Interviewer: What is the target?

Designer: It is an outer membrane protein beta-barrel domain-containing protein from Colwellia psychrerythraea, or possibly one domain of it.

Interviewer: The target sequence is: MILVFSTASMAENSENISVGFGLDHGFLGGKYAINRDKNKYYAALGVLSYSSESGIGLGYGLGWERLIFESNHSAGLFLGTVAATLKSESAITYYGMSANYNYYFSGYSNSSFVLGASVYSGVTSEDVYDKNTSGLLIKIAYQW

The starting design, a 74-residue minibinder, is: DEEEEEEEILREAREIASKILKEAKKQEKEGKMSPAIVAMIEAALRSLLRIAREGDPEVALEFLKSFLDFLQNN

The predicted pose of the binder on its target:
Amino acid sequence: MILVFSTASMAENSENISVGFGLDHGFLGGKYAINRDKNKYYAALGVLSYSSESGIGLGYGLGWERLIFESNHSAGLFLGTVAATLKSESAITYYGMSANYNYYFSGYSNSSFVLGASVYSGVTSEDVYDKNTSGLLIKIAYQW
Amino acid sequence: DEEEEEEEILREAREIASKILKEAKKQEKEGKMSPAIVAMIEAALRSLLRIAREGDPEVALEFLKSFLDFLQNN
Repeated sequence: MILVFSTASMAENSENISVGFGLDHGFLGGKYAINRDKNKYYAALGVLSYSSESGIGLGYGLGWERLIFESNHSAGLFLGTVAATLKSESAITYYGMSANYNYYFSGYSNSSFVLGASVYSGVTSEDVYDKNTSGLLIKIAYQW
Repeated sequence: DEEEEEEEILREAREIASKILKEAKKQEKEGKMSPAIVAMIEAALRSLLRIAREGDPEVALEFLKSFLDFLQNN
């Protein structure tokens, strides 16, 4: 029995999910990916921010990554939520992009722990002093 | 009671994270893991522990246990 979400030696396309901590997982959440050869296209959804007063702020976005060296390394881009600042009654969400590097301990196309880094830049339309933000985030996840 | 349970889970998570770092440094000494990856592991662990209190500490703990098991059996 072959599942739709599994990779087979005769198939050129695959789909997978991963969960973890990172911008490409909605900060703390999941990533659904469609694989086409060396490319991975994905959507992310997770929890970007939380406080008892502002509630849960969602993290989300779309991205792409590509195998770049050997079987373990990829680089890519993400568009979506990149940061949040908590205010007394609300969360201020920054939207933008990040450049990402990933290291797949067991290989890009395999079930694997993933370690990575993202450099991001984003903006908010909210009325705040800091309308821009940038930074670096180290990430860790597990891909099936 | 819930706060006490949460603190025990977080304490265990910190203990597992310490074991992960020790294993990563051991693999570095053995030439099995680059210093850059060890540094990234340490940074990732610090970030995960920082947000575990804000999220679901039990999920964070289980993730850390799985990662430790992976490193010890790889």

Where is the site?

Designer: On a largely hydrophobic patch of the target, including strand residues F21, Y101, Y103, F113, L115, I138 and I140 and loop residues F27, L28 and F105. The binder faces it with helices 2 and 3. Every structure and binding outcome here is a prediction from a modelled interface, not a measurement.

Interviewer: The first candidate is V38H/A44V, in binder helix 2. V38 has no steady target contact, and A44 rests on the target's I140. What happens to predicted affinity?

Designer: It rises, and this becomes the parent sequence. H38 makes no steady contact either, but V44 reaches the target's F21, L115, I138, K139 and I140, and binder L48 gains F21. Valine probably fills space that alanine leaves empty, though the substitutions arrive together.

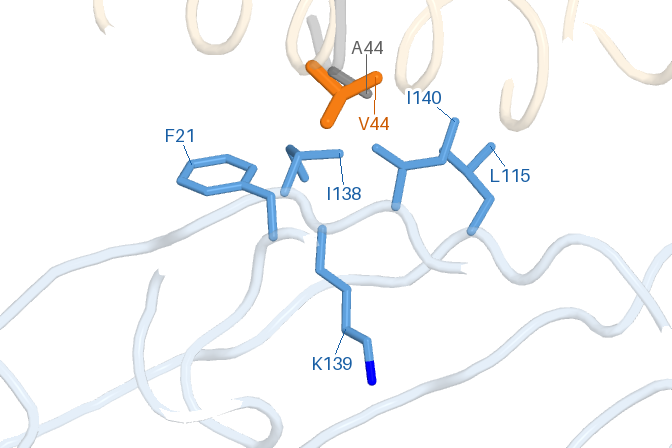
A44V with target F21, L115, I138, K139 and I140; the old side chain is gray, the new one orange and target residues blue. Each close-up shows one of several predicted models, with close polar atoms joined by dashes; only those that persist from model to model count as bonds in the text.

Interviewer: In helix 3, S66 grazes the target's F113. True or false: S66P is predicted to bind less tightly than the parent sequence.

Designer: True. Proline sits against F113 and binder F63 gains target G20, but binder I37 loses target L115, while V44 and S47 lose target F21. A mid-helix proline may distort the binding face.

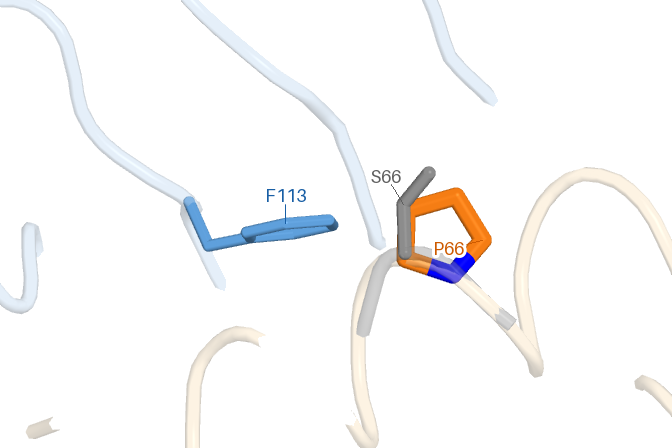
S66P beside target F113.

Interviewer: V44 lies among the target's F21, L115 and I138 to I140, and F63 meets its F113, I140 and A141. Does V44A/F63N compromise predicted recognition?

Designer: Yes, severely, and no reliable pose emerges. Shrinking one hydrophobic side chain and making another polar plausibly hollows out the interface.

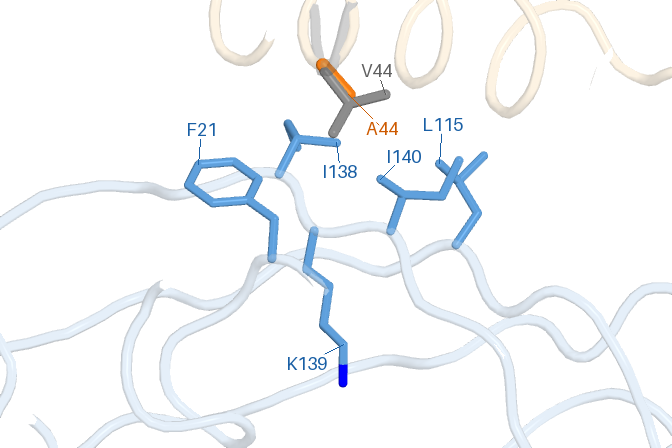
V44A laid onto the parent's pose, with target F21, L115, I138, K139 and I140.

Interviewer: F67, in helix 3, contacts the target's F105, F113 and I140. How does modelled affinity respond to F67V?

Designer: It falls sharply, with no convincing placement of the binder. Valine is hydrophobic but probably too short to bridge those residues as the ring does.

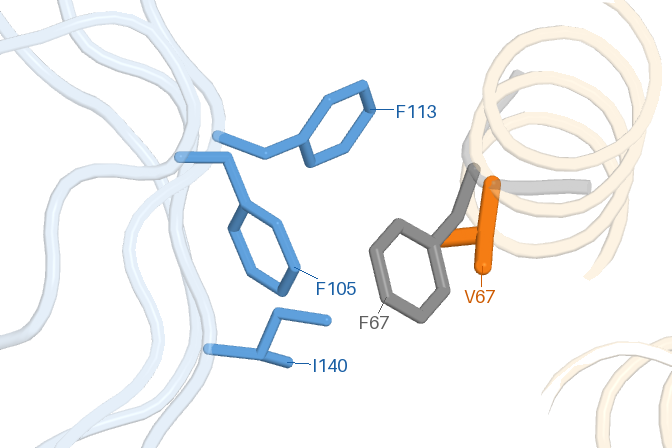
F67V laid onto the parent's pose, with target F105, F113 and I140.

Interviewer: In helix 2, M40 touches the target's Y101, L115, G116 and I138, and I51 its F21, F27 and L28. True or false: M40Y/I51M should bind less tightly.

Designer: True, much less in the prediction, and the pose is uncertain. A rigid tyrosine may fit poorly against the strands, but I51M could also be responsible.

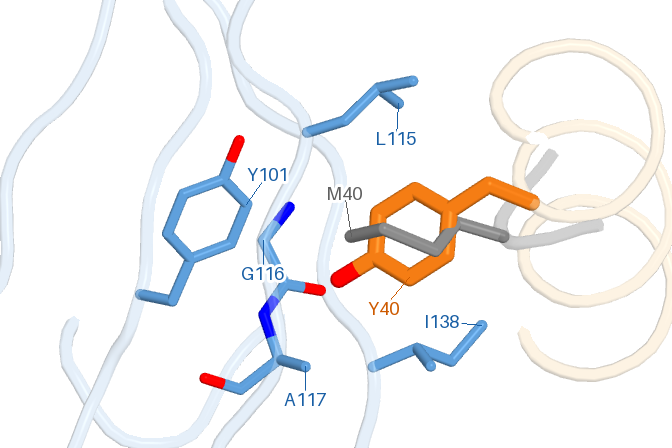
M40Y with target Y101, L115, G116, A117 and I138.

Interviewer: L48, also in helix 2, leans on the target's F21 and I140. Is L48A expected to compromise recognition?

Designer: Yes, badly; no dependable complex is predicted. Leucine's reach seems necessary to cover those hydrophobic residues, and it may support the binder's own fold too.

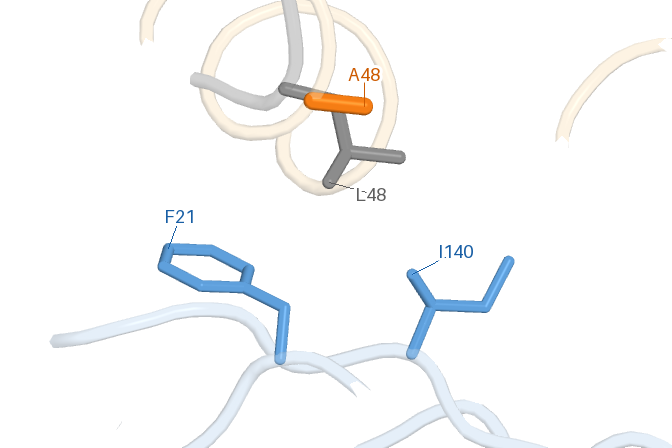
L48A laid onto the parent's pose, with target F21 and I140.

Interviewer: M40L/L48A pairs that substitution with one at the methionine touching target Y101, L115, G116 and I138. What happens to computed affinity?

Designer: It drops steeply, again without a trustworthy pose. L48A does that alone, so we learn little about leucine at 40, except that it offers no rescue.

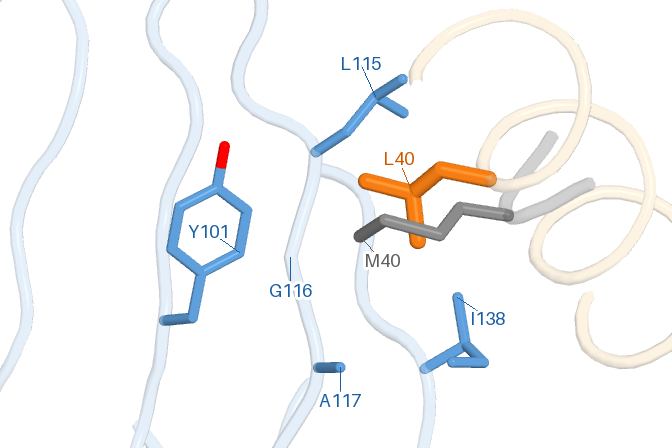
M40L with target Y101, L115, G116, A117 and I138.

Interviewer: Back to S66 and its light touch on target F113. True or false: S66G weakens predicted binding.

Designer: True, greatly. Glycine still brushes F113, and binder F63 gains target G20 and F21, but binder I37, V44 and S47 lose the same contacts as with proline. Both glycine and proline destabilize helices, which suggests this position matters through the backbone.

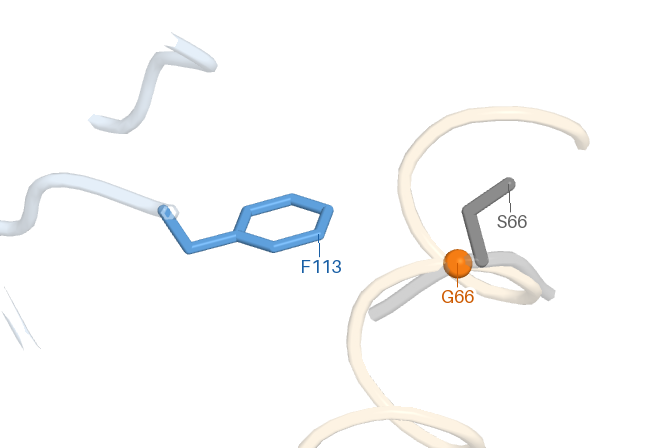
S66G beside target F113.

Interviewer: I51 sits against the target's F21, F27 and L28. Does I51N compromise recognition in the model?

Designer: Yes, heavily, leaving no credible pose. Asparagine's amide needs hydrogen-bond partners, which those nonpolar side chains are unlikely to supply.

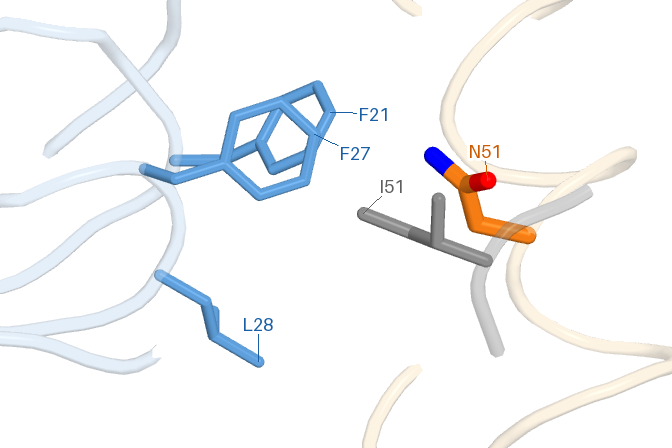
I51N with target F21, F27 and L28.

Interviewer: I37, early in helix 2, meets the target's Y103, F105 and L115, and F67 its F105, F113 and I140. Where does I37Y/F67Q take predicted affinity?

Designer: Far down, with the pose unresolved. Polar glutamine probably cannot replace the ring at 67, and tyrosine's own effect cannot be separated.

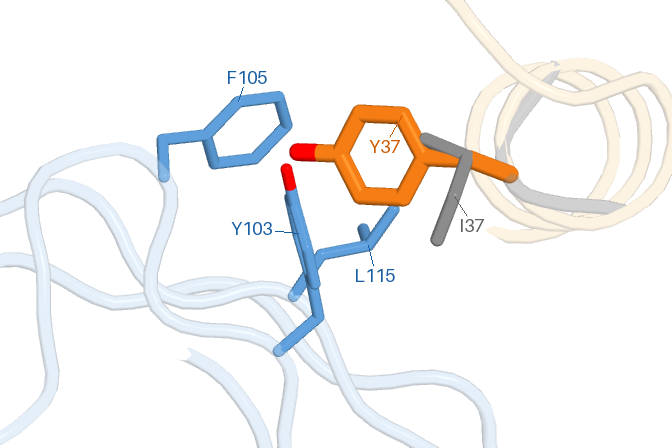
I37Y laid onto the parent's pose, with target Y103, F105 and L115.

Interviewer: F63 and F67 share the target's F113 and I140. True or false: F63Y/F67W is predicted to bind less tightly.

Designer: True, by a wide margin, and the binder has no assured placement. Being aromatic is apparently insufficient: the added hydroxyl, the larger ring or both may be hard to accommodate.

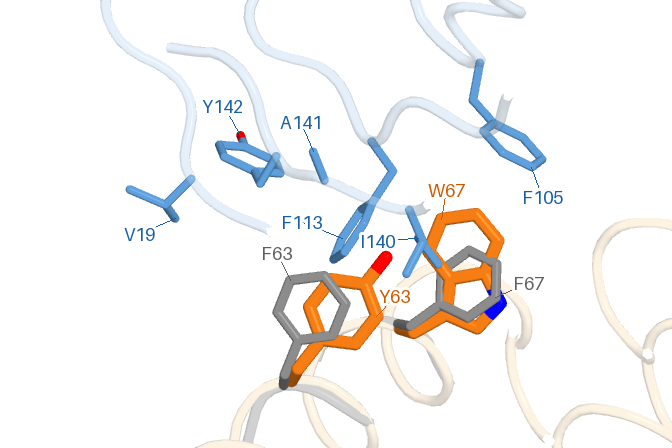
F63Y/F67W laid onto the parent's pose, with target V19, F105, F113, I140, A141 and Y142.

Interviewer: I37 contacts target Y103, F105 and L115, and L48 contacts target F21 and I140. Does I37V/L48I compromise predicted recognition?

Designer: Yes, greatly. V37 keeps Y103 and F105 but loses L115, while I48 loses F21 and only skims I140. Both remain hydrophobic, so length and branching probably matter.

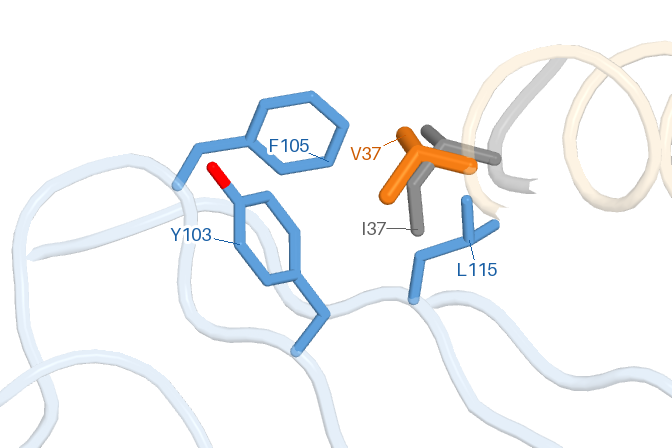
I37V with target Y103, F105 and L115.

Interviewer: F63G/F67R replaces the rings covering target F105, F113, I140 and A141. What happens to expected affinity?

Designer: It plunges, and no pose is reliable. Glycine removes a side chain and arginine brings charge to a greasy surface; either could be costly.

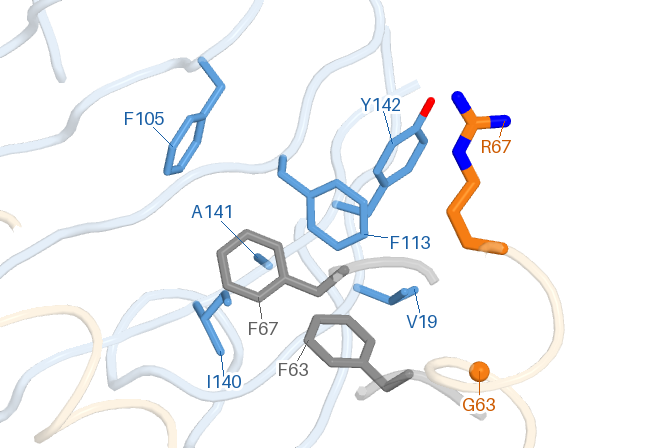
F63G/F67R laid onto the parent's pose, with target V19, F105, F113, I140, A141 and Y142.

Interviewer: V59, near the start of helix 3, has no steady target contact. True or false: V59P is predicted to bind less tightly.

Designer: False; modelled binding is tighter, and this becomes the parent sequence. P59 has no steady contact either, and binder I51 loses target F27, so contacts do not explain the gain. Proline is generally better tolerated in a helix's first turn than in its middle.

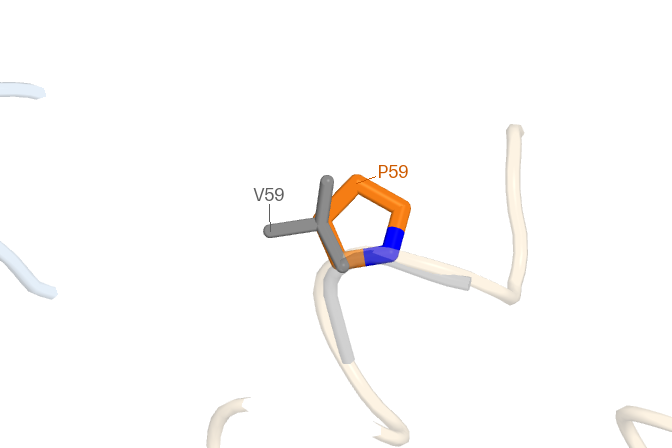
V59P, with no target residue close enough to draw.

Interviewer: V44 meets target F21, L115 and I138 to I140, and I51 now meets target F21 and L28. Does V44A/I51F compromise computed recognition?

Designer: Yes, strongly. F51 adds the target's F27 and L48, but A44 keeps only I140. Binder M40 also loses target I138, and binder L48 loses target I140. Extra contact at the edge apparently cannot offset a thinner center.

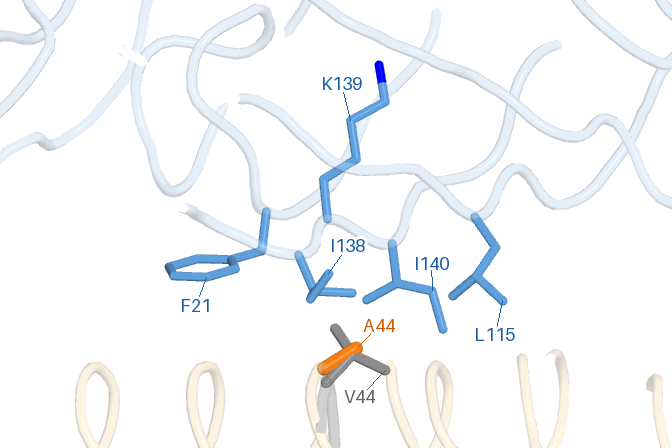
V44A with target F21, L115, I138, K139 and I140.

Interviewer: With I51 on target F21 and L28, and F63 on target F113, I140 and A141, how does I51F/F63M affect predicted affinity?

Designer: It falls a long way. F51 keeps the same partners, M63 trades A141 for F21, and binder S66 settles against target F113. However, binder I37, M40 and V44 lose target L115, I138 and F21, respectively. Helix 2 may sit less snugly, though neither substitution is isolated.

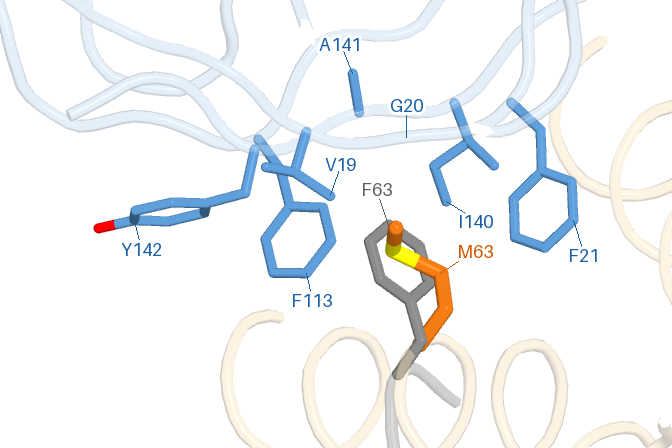
F63M with target V19, G20, F21, F113, I140, A141 and Y142.

Interviewer: M40 now touches target L115, G116 and I138, and F63 target F113, I140 and A141. True or false: M40L/F63M lowers predicted affinity.

Designer: False; it rises, giving a new parent sequence. L40 keeps only L115, while M63 meets F21, F113 and I140. Binder I41, S47 and P59 gain target F105, I138 and F21, respectively, while binder I37, A43 and V44 lose target L115, I138 and F21. Flexible methionine may let the face resettle. Both substitutions appeared earlier in weaker candidates, so their partners seem to matter, and neither earns sole credit.

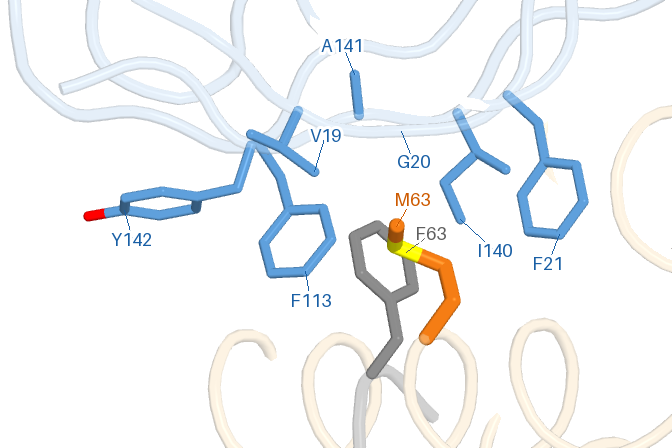
F63M with target V19, G20, F21, F113, I140, A141 and Y142.

Interviewer: V44 now rests on target L115, I138 and I140, while L64, in helix 3, has no steady target contact. Does V44A/L64A compromise predicted recognition?

Designer: Yes, substantially. A44 only grazes L115 and I138, and A64 makes no steady contact. Binder A43 gains target I138, but S47 loses it and P59 loses target F21. This fits a need for valine's bulk, although L64A might also loosen the binder's core.

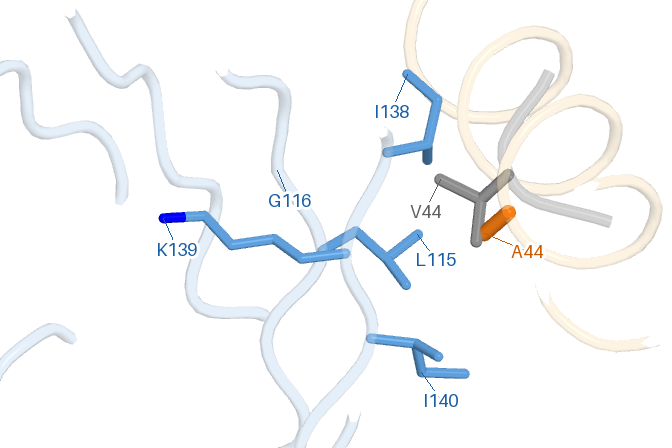
V44A with target L115, G116, I138, K139 and I140.

Interviewer: R50, in helix 2, has no steady target contact, and F70, in helix 3, lies on target F105 and F113. What does R50K/F70Y do to modelled affinity?

Designer: It holds about steady, so the parent sequence stays. K50 makes no steady contact. Y70 keeps both partners, adds target S112 and Y142, and hydrogen-bonds to target S106. That bond may merely repay the cost of removing water from the hydroxyl.

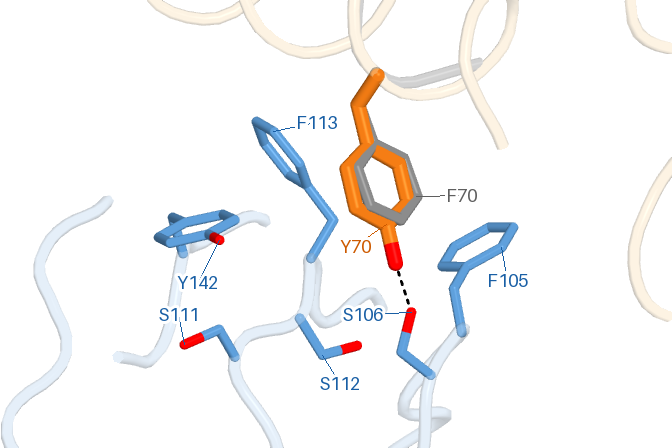
F70Y with target F105, S106, S111, S112, F113 and Y142.

Interviewer: Which design is best overall?

Designer: The one carrying V38H/M40L/A44V/V59P/F63M, predicted to bind far better than the start, with a confident interface. Its sequence is: DEEEEEEEILREAREIASKILKEAKKQEKEGKMSPAIHALIEAVLRSLLRIAREGDPEPALEMLKSFLDFLQNN

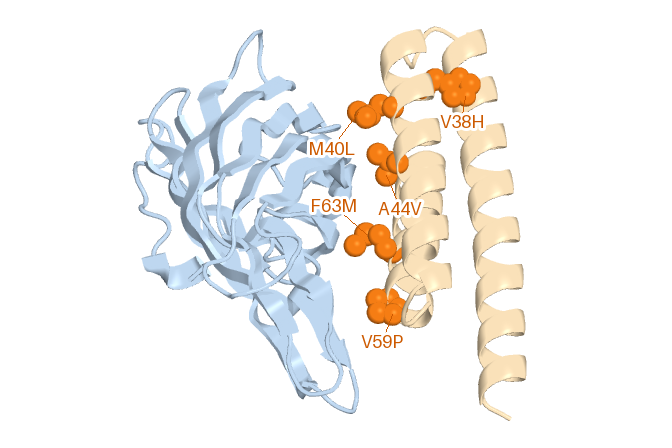
The final complex, with the target pale blue, the binder pale orange and side chains that differ from the start as orange spheres.

Interviewer: What does this target want from a binder?

Designer: The predictions favor a closely fitted hydrophobic face. On binder helix 2, that means valine at 44 against target L115, I138 and I140, leucine at 48 against target F21 and I140, and isoleucines at 37 and 51 by the target's aromatic residues. On helix 3, they favor phenylalanine at 67 across target F105, F113, L115 and I140, with phenylalanine or tyrosine at 70. Methionine at 63 does well paired with leucine at 40, as does proline at 59.

They disfavor shrinking 44, 48 or 67, placing polar or charged residues at 51, 63 or 67, and putting glycine or proline at 66, though some of that evidence comes from paired substitutions. Larger rings and extra contacts bring no dependable gain; shape appears to matter as much as hydrophobicity.